Target, a DUF6723 family protein from Paraburkholderia tropica: MKHARERLQIVDGYEVTLKVGFVSGSRYRPDMRITRSRDGRVIFPFDGCPQADAFDNHADAVKAARESAEHWINIDLSLPE

Starting antibody Fv: VH: QVQLRESGPGLVKPSQTLSLTCTVSGDSITSSGATWNWIRQRPGRGLEWIGYIFYNGRAYYNPSLRSRIAISLETAKNQLSLRLSSVSAADTAIYYCARLYISRRRRRLLFYFDFWGQGTLVTVSS VL: DIQMTQSPSSLSASVGDRVTITCRASHNIEPYLNWYQQKPGKAPKLLIYAASNLQSGVPSRFSGSGSRTDFTLTISSLQPEDFAAYYCQQFSPGSITFGQGTRLEIK

Backbone model:
């Protein structure tokens, strides 16, 4: 069963979209994109970014994606640019 | 040049709270491009990351210790702190503070520890 | 959570030897793998960042390589000051993990 794309509201100024894909072994892997609104820059994924874990259920994949997105946004906010 | 120095009691009794301070000089603890970290090394063991904190006070912790850790900033003193609750002999270790450098290069990020304190030994004993 | 397996745990070698130390991650972490050297009684020191980049001030006899889950630190010609512990380290969101370490001893 395919799960719909969804938008996550985590931090103003960033658009987070998430699709949870089904992978072999009855597991779920989050596939997310984070775009900075002020300049349209995609801050995640980036070249060599960490690969997401697979999870036993959809809800855990979404929870993990939300926590990861907040973390990457905090990293972006801390960078000079 | 950035320098970090850990301070605090060298001996803590079981079940009490371990409290350490890291004083940073040569750089502001609120500088961009860094997180401020605690890392420990138990006797005869390797390095274990405890957690880090961003300039805005947001902290992230090692999942195995998360329930017992609090890391905070004291920006007026250019310090970060570690509190580890309910300690046991397993928490005896050398505790380091360290700066994690974060930089963006084109479509890549770089992450590495570039400055470390000398470490401070904390013994948990009755 | 990412597991890091470093091998060997200890290694005896002679000055002038070529030494290799390996680090294997449970997940693809390329290229976010760093190498540190720690001498007795001292804090760790960065050698290699992002798998293969030599940190400023580190001798050119040190090099790093690897891809995906398998990474190697190489010392091309061992010097007396290279006897130390070596750690690999990965970064992922909310988690930083070190390998268990490799103690390099003089033979």

The site comprised a target helix from Glu67 to Ser78, the adjoining Leu79 and Pro80, and a loop from Val42 to Asp53. Numbering is sequential along each chain, and residues without a heavy-chain or light-chain label belong to the target. All structures and binding effects are computed estimates that only experiments could confirm.

## Mutant 1

Light-chain tyrosine 32 to tryptophan, serine 92 to phenylalanine and proline 93 to serine lowered predicted binding relative to the starting design. The phenylalanine met Pro50, but the tryptophan lost tyrosine's hydrogen bond to the Asp47 backbone, and the serine gave up proline's packing against His71 and Trp72.

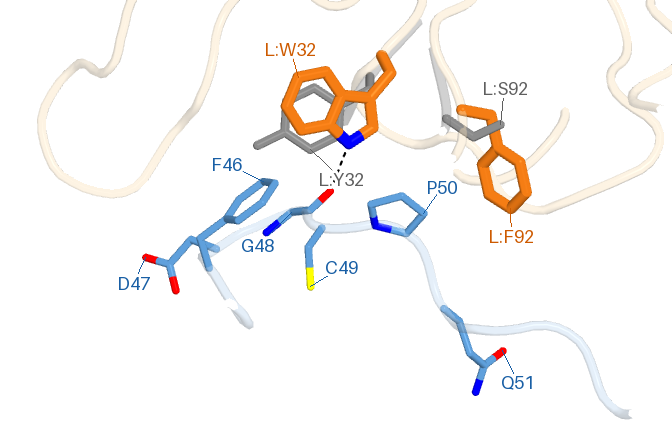
Light-chain tyrosine 32 to tryptophan and serine 92 to phenylalanine near Phe46, Asp47 and Pro50, with old side chains gray, new ones orange and the target blue. Throughout, dashed lines are the polar contacts of just the one model drawn; a bond that most other predictions lack is treated as absent in the text.

## Mutant 2

Heavy-chain serine 32 to glutamate with light-chain histidine 27 to lysine left the modelled interface about as strong. Glutamate kept the Pro80 contact, while lysine gained a salt bridge to Asp53 and a hydrogen bond to the Gln51 backbone, perhaps too exposed to add much. The starting design remained the current lead.

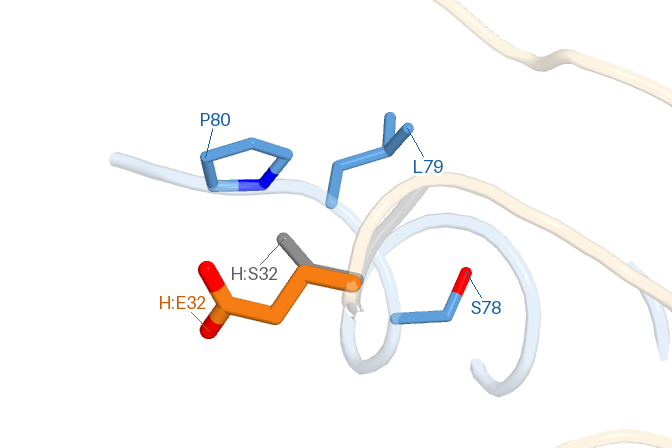
Heavy-chain serine 32 to glutamate near Ser78, Leu79 and Pro80.

## Mutant 3

With heavy-chain arginine 58 to histidine and arginine 104 to isoleucine, predicted affinity was compromised. Histidine reduced the Glu70 salt bridge to a hydrogen bond. Isoleucine still touched Leu79 and avoided repulsion from Arg36 and Arg41, but forfeited the Asp76 salt bridge.

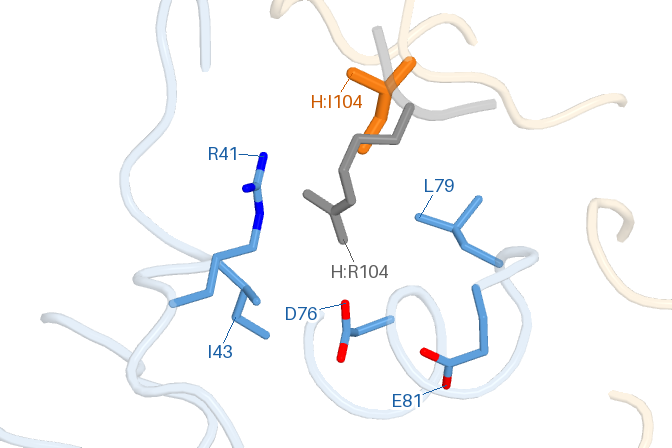
Heavy-chain arginine 104 to isoleucine near Arg41, Asp76 and Leu79.

## Mutant 4

For heavy-chain leucine 109 to tyrosine with light-chain glycine 94 to proline, computed affinity rose. The larger tyrosine kept Phe46 and Trp72 and also reached Ile75, while proline settled against His71, possibly stiffening its loop. Heavy-chain Arg104 traded its Asp76 salt bridge for hydrogen bonds to the Val42 and Ile43 backbone. Neither replacement was tested alone; both entered the current lead.

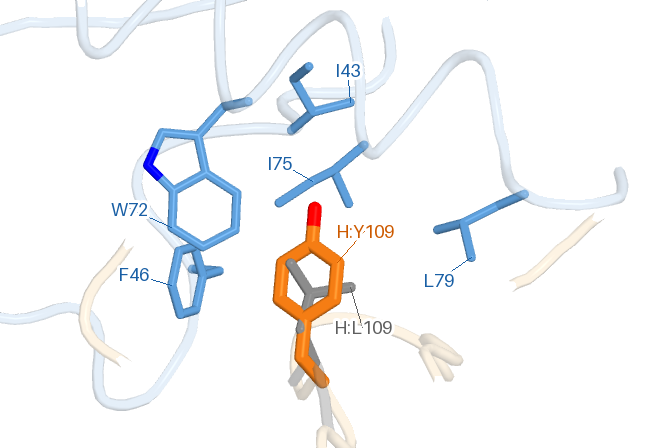
Heavy-chain leucine 109 to tyrosine near Phe46, Trp72 and Ile75.

## Mutant 5

Under heavy-chain tyrosine 109 to asparagine and light-chain glutamate 30 to alanine, predicted binding was severely impaired. The small, polar asparagine only grazed Phe46 and Trp72 and missed Ile75. Light-chain position 30 hardly reached Gly48 either way, so lost hydrophobic packing was the likelier cause.

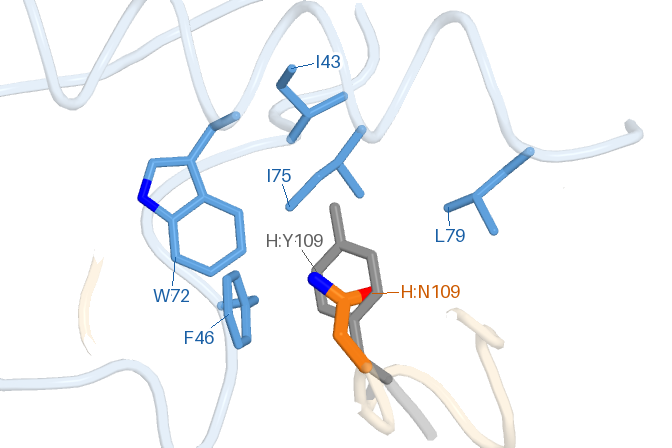
Heavy-chain tyrosine 109 to asparagine near Phe46, Trp72 and Ile75.

## Mutant 6

Heavy-chain asparagine 56 to glycine, arginine 58 to lysine and tyrosine 109 to arginine gave far weaker expected binding than the current lead's. The complex could not be modelled reliably. A charge where tyrosine had met Phe46, Trp72 and Ile75 was a plausible liability.

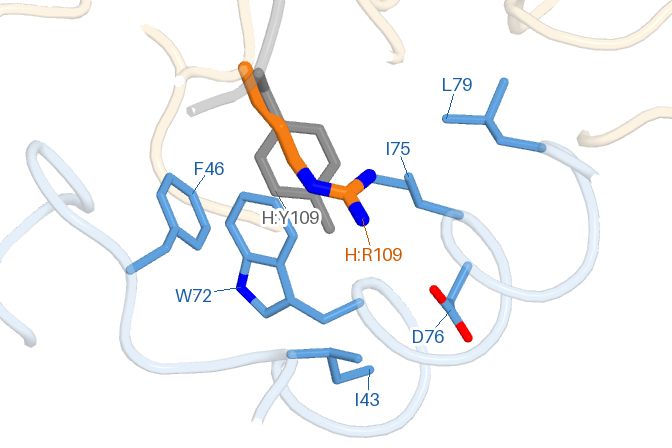
Heavy-chain tyrosine 109 to arginine near Phe46, Trp72 and Ile75.

## Mutant 7

With heavy-chain phenylalanine 54 to serine, heavy-chain tyrosine 109 to tryptophan and light-chain tyrosine 32 to arginine, predicted binding dropped sharply. No trustworthy structure emerged. Aromatic residues facing both the helix and the loop had changed together, so tryptophan itself could not be judged.

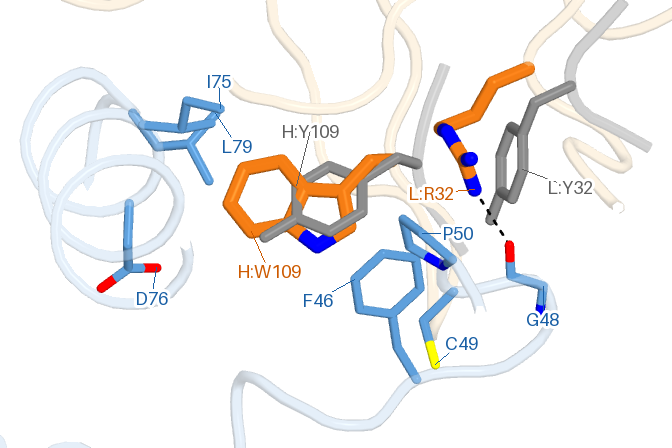
Heavy-chain tyrosine 109 to tryptophan and light-chain tyrosine 32 to arginine near Phe46, Gly48 and Ile75.

## Mutant 8

Heavy-chain tyrosine 60 to lysine and phenylalanine 111 to tyrosine greatly weakened the modelled interface. The binding arrangement was uncertain. Lysine removed a ring that had lain against His71 and hydrogen-bonded to Asn74, and the new tyrosine's hydroxyl may have fitted poorly beside Trp72.

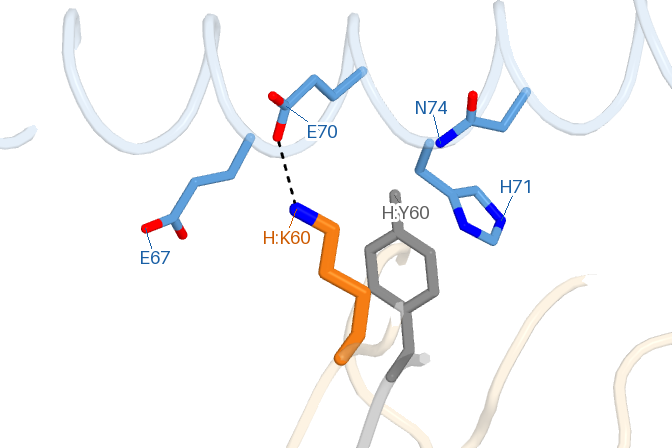
Heavy-chain tyrosine 60 to lysine near His71 and Asn74.

## Mutant 9

With heavy-chain arginine 58 to lysine and light-chain tyrosine 32 to methionine, predicted affinity was reduced. Lysine preserved the Glu70 salt bridge. Methionine touched Phe46, Pro50 and Trp72 but, like tryptophan earlier, lost the Asp47 backbone hydrogen bond, suggesting that the hydroxyl mattered. Heavy-chain Arg104 also lost its backbone bonds.

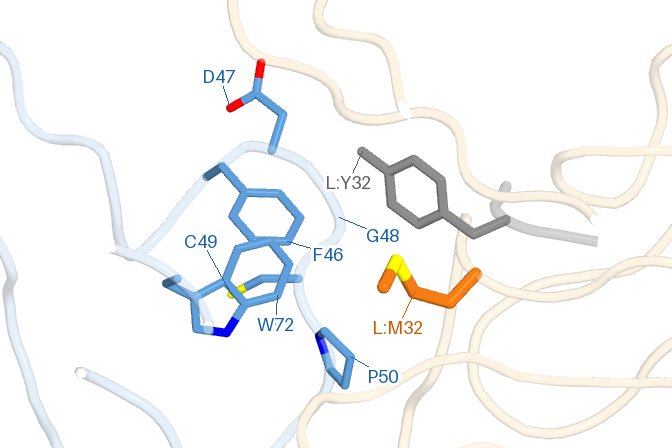
Light-chain tyrosine 32 to methionine near Phe46, Asp47, Pro50 and Trp72.

## Mutant 10

For heavy-chain tyrosine 55 to tryptophan, heavy-chain arginine 104 to leucine and light-chain serine 92 to tryptophan, computed affinity fell. The heavy-chain tryptophan kept Ser78, and the light-chain one nestled among Phe44, Phe46, Cys49, Pro50 and Trp72. Leucine touched Leu79 but could not replace arginine's hydrogen bonds to Val42 and Ile43, a loss that may have outweighed the added packing.

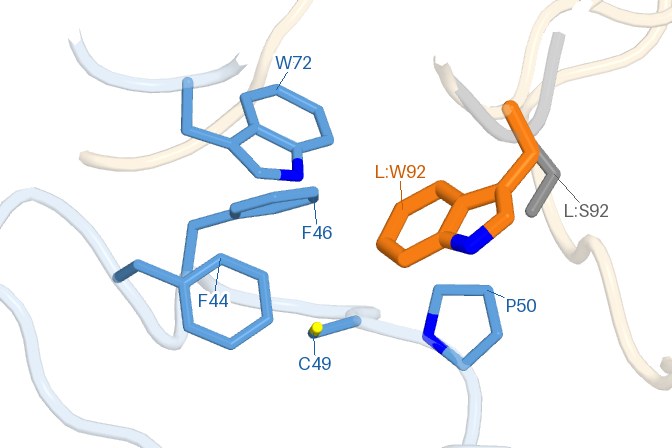
Light-chain serine 92 to tryptophan near Phe44, Phe46, Pro50 and Trp72.

## Mutant 11

Under heavy-chain tyrosine 55 to glutamate, heavy-chain arginine 104 to leucine and light-chain serine 92 to asparagine, predicted binding was impaired. Glutamate kept Ser78 and asparagine met Pro50. Leucine again lacked the backbone bonds, and heavy-chain Arg107 lost its hold on Asp47, suggesting a loosened grip on the target loop.

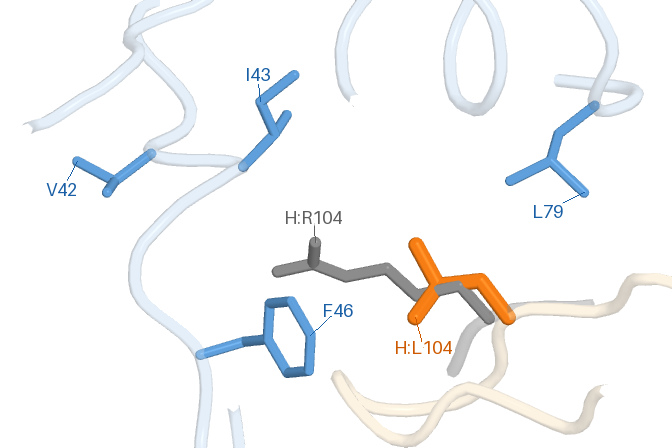
Heavy-chain arginine 104 to leucine near Val42, Ile43 and Leu79.

## Mutant 12

Heavy-chain tyrosine 55 to phenylalanine and arginine 58 to threonine gave expected binding on par with the current lead's. Phenylalanine added Leu77 to its Ser78 contact, while the short threonine lost the Glu70 salt bridge. That bridge was apparently dispensable or compensated for. Neither replacement was kept.

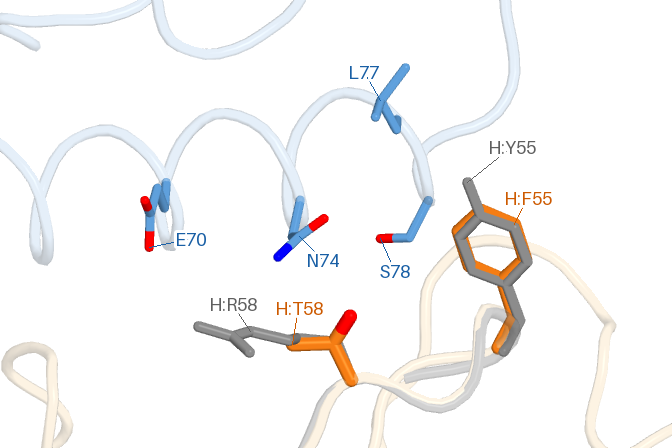
Heavy-chain tyrosine 55 to phenylalanine and arginine 58 to threonine near Glu70, Leu77 and Ser78.

## Mutant 13

With heavy-chain arginine 58 to lysine, heavy-chain tyrosine 109 to leucine and light-chain proline 93 to serine, predicted binding dropped. Lysine held Glu70, and serine kept proline's contacts while hydrogen-bonding to His71. Leucine fell short of Ile75, and heavy-chain Arg104 swung back toward Asp76, supporting a role for the tyrosine without isolating it.

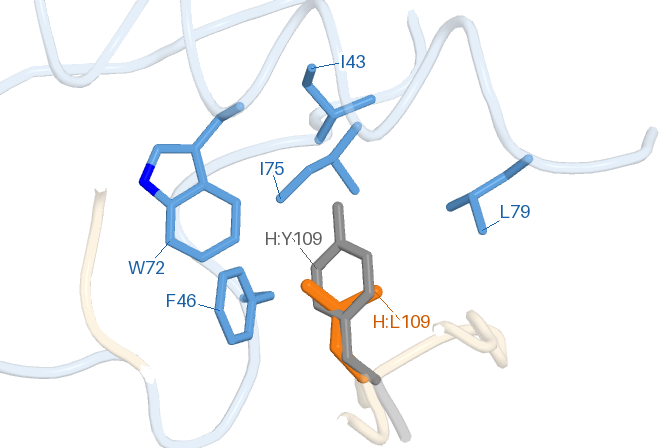
Heavy-chain tyrosine 109 to leucine near Phe46, Trp72 and Ile75.

## Mutant 14

Heavy-chain serine 103 to threonine and phenylalanine 111 to serine weakened the modelled interface drastically. Threonine, like the serine before it, only brushed Leu79. The new serine made no lasting target contact where phenylalanine had rested against Trp72, probably the main cost.

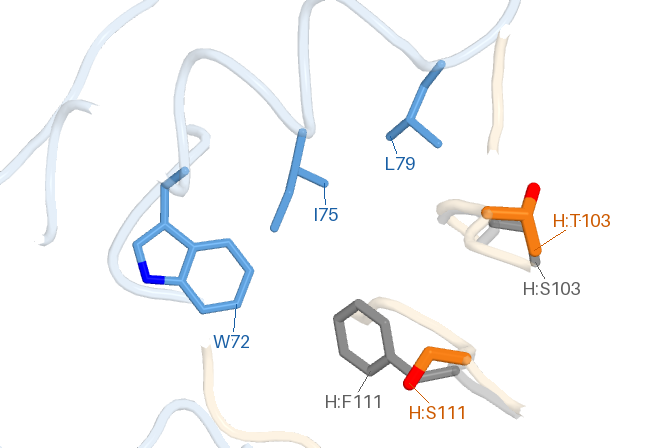
Heavy-chain serine 103 to threonine and phenylalanine 111 to serine near Trp72, Ile75 and Leu79.

## Mutant 15

With heavy-chain isoleucine 102 to valine, arginine 104 to proline and tyrosine 109 to serine, predicted affinity was badly compromised. No dependable complex was obtained. Smaller side chains probably left Leu79, Phe46 and Trp72 poorly covered, and proline could not donate arginine's hydrogen bonds.

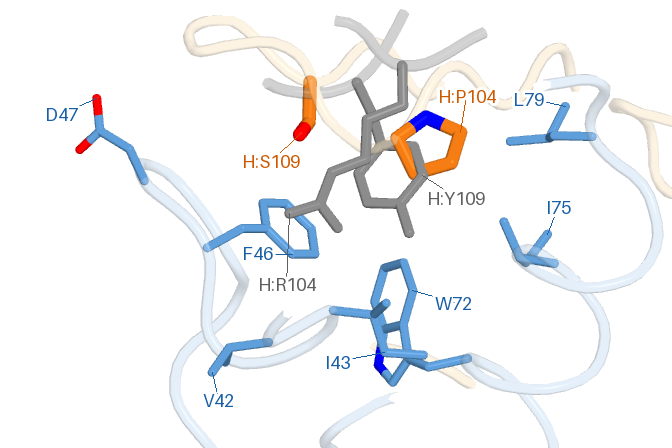
Heavy-chain arginine 104 to proline and tyrosine 109 to serine near Ile43, Phe46 and Trp72.

## Mutant 16

For heavy-chain tyrosine 52 to phenylalanine with light-chain proline 94 to threonine, computed affinity fell steeply. Both new residues still touched His71, but phenylalanine lacked the hydroxyl that had hydrogen-bonded to it. Threonine may also have loosened its loop; the contact changes alone seemed modest for so large a fall.

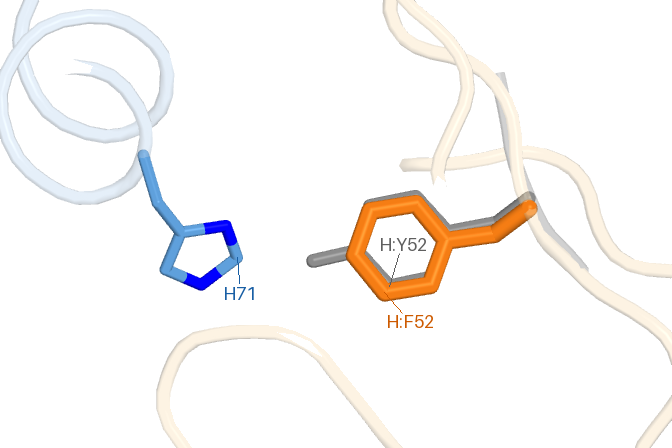
Heavy-chain tyrosine 52 to phenylalanine beside His71.

## Mutant 17

Under heavy-chain asparagine 56 to alanine and light-chain serine 92 to arginine, predicted binding was impaired. Arginine gained Pro50 packing and an Asp53 salt bridge, while alanine gave up only a faint Asn74 contact. These changes did not explain the result, though heavy-chain Tyr55 also left Ser78 and light-chain Tyr32 left Gly48.

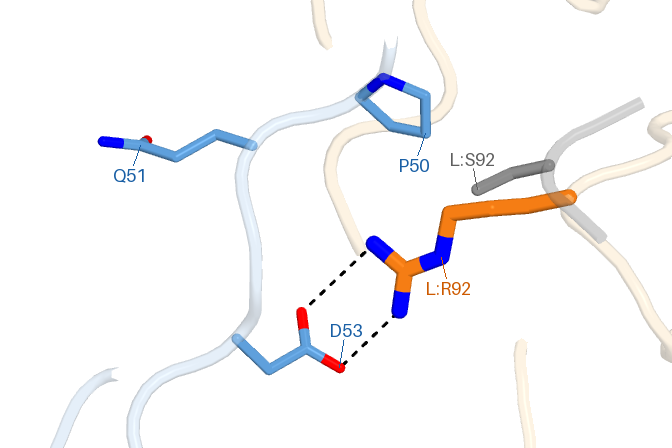
Light-chain serine 92 to arginine near Pro50, Gln51 and Asp53.

## Mutant 18

Heavy-chain threonine 35 to valine, heavy-chain isoleucine 102 to leucine and light-chain proline 93 to aspartate gave stronger expected binding than the current lead's. Valine, like threonine, stayed clear of the target. Leucine added Ile75 to its Leu79 contact. Aspartate retained packing against His71 and Trp72, and its carboxylate suited the polar Ser68 and His71, hydrogen-bonding to both. All three were kept, their separate contributions unknown.

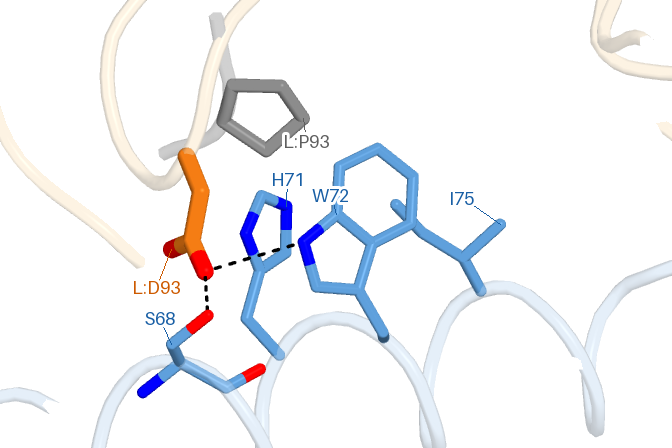
Light-chain proline 93 to aspartate near Ser68, His71 and Trp72.

## Final design and target preferences

Mutant 18, which included the replacements from mutant 4, was best overall. Its predicted binding far exceeded the starting design's, with moderate confidence in the modelled interface.

Final sequence: VH: QVQLRESGPGLVKPSQTLSLTCTVSGDSITSSGAVWNWIRQRPGRGLEWIGYIFYNGRAYYNPSLRSRIAISLETAKNQLSLRLSSVSAADTAIYYCARLYLSRRRRRYLFYFDFWGQGTLVTVSS VL: DIQMTQSPSSLSASVGDRVTITCRASHNIEPYLNWYQQKPGKAPKLLIYAASNLQSGVPSRFSGSGSRTDFTLTISSLQPEDFAAYYCQQFSDPSITFGQGTRLEIK

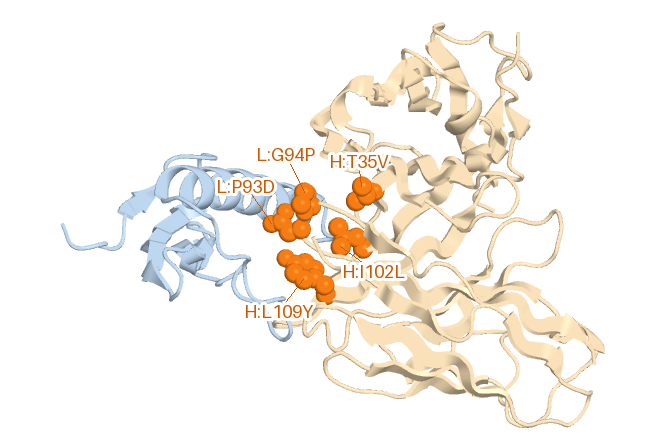
The final complex, with the target pale blue, the binder pale orange and side chains differing from the start as orange spheres.

The predictions favored hydrophobic cover over Phe46, Trp72, Ile75 and Leu79, supplied by heavy-chain Tyr109 and Leu102, with phenylalanine retained at heavy-chain 54 and 111. Around Ser68, His71 and Asn74 they favored side chains combining close packing with hydrogen bonding: heavy-chain Tyr52 and Tyr60 and light-chain Asp93, with proline at light-chain 94. The target loop was best served by partners for its backbone, namely heavy-chain Arg104 at Val42 and Ile43, and heavy-chain Arg107 and light-chain Tyr32 at Asp47.

Although replacements were always tested in combination, the predictions argued against small or charged residues at heavy-chain 109, serine at heavy-chain 111, nonpolar residues at heavy-chain 104, and removing the hydroxyl of heavy-chain Tyr52 or light-chain Tyr32. Mutants that added a salt bridge to Asp53 or extra bulk at light-chain 92 brought no predicted gain.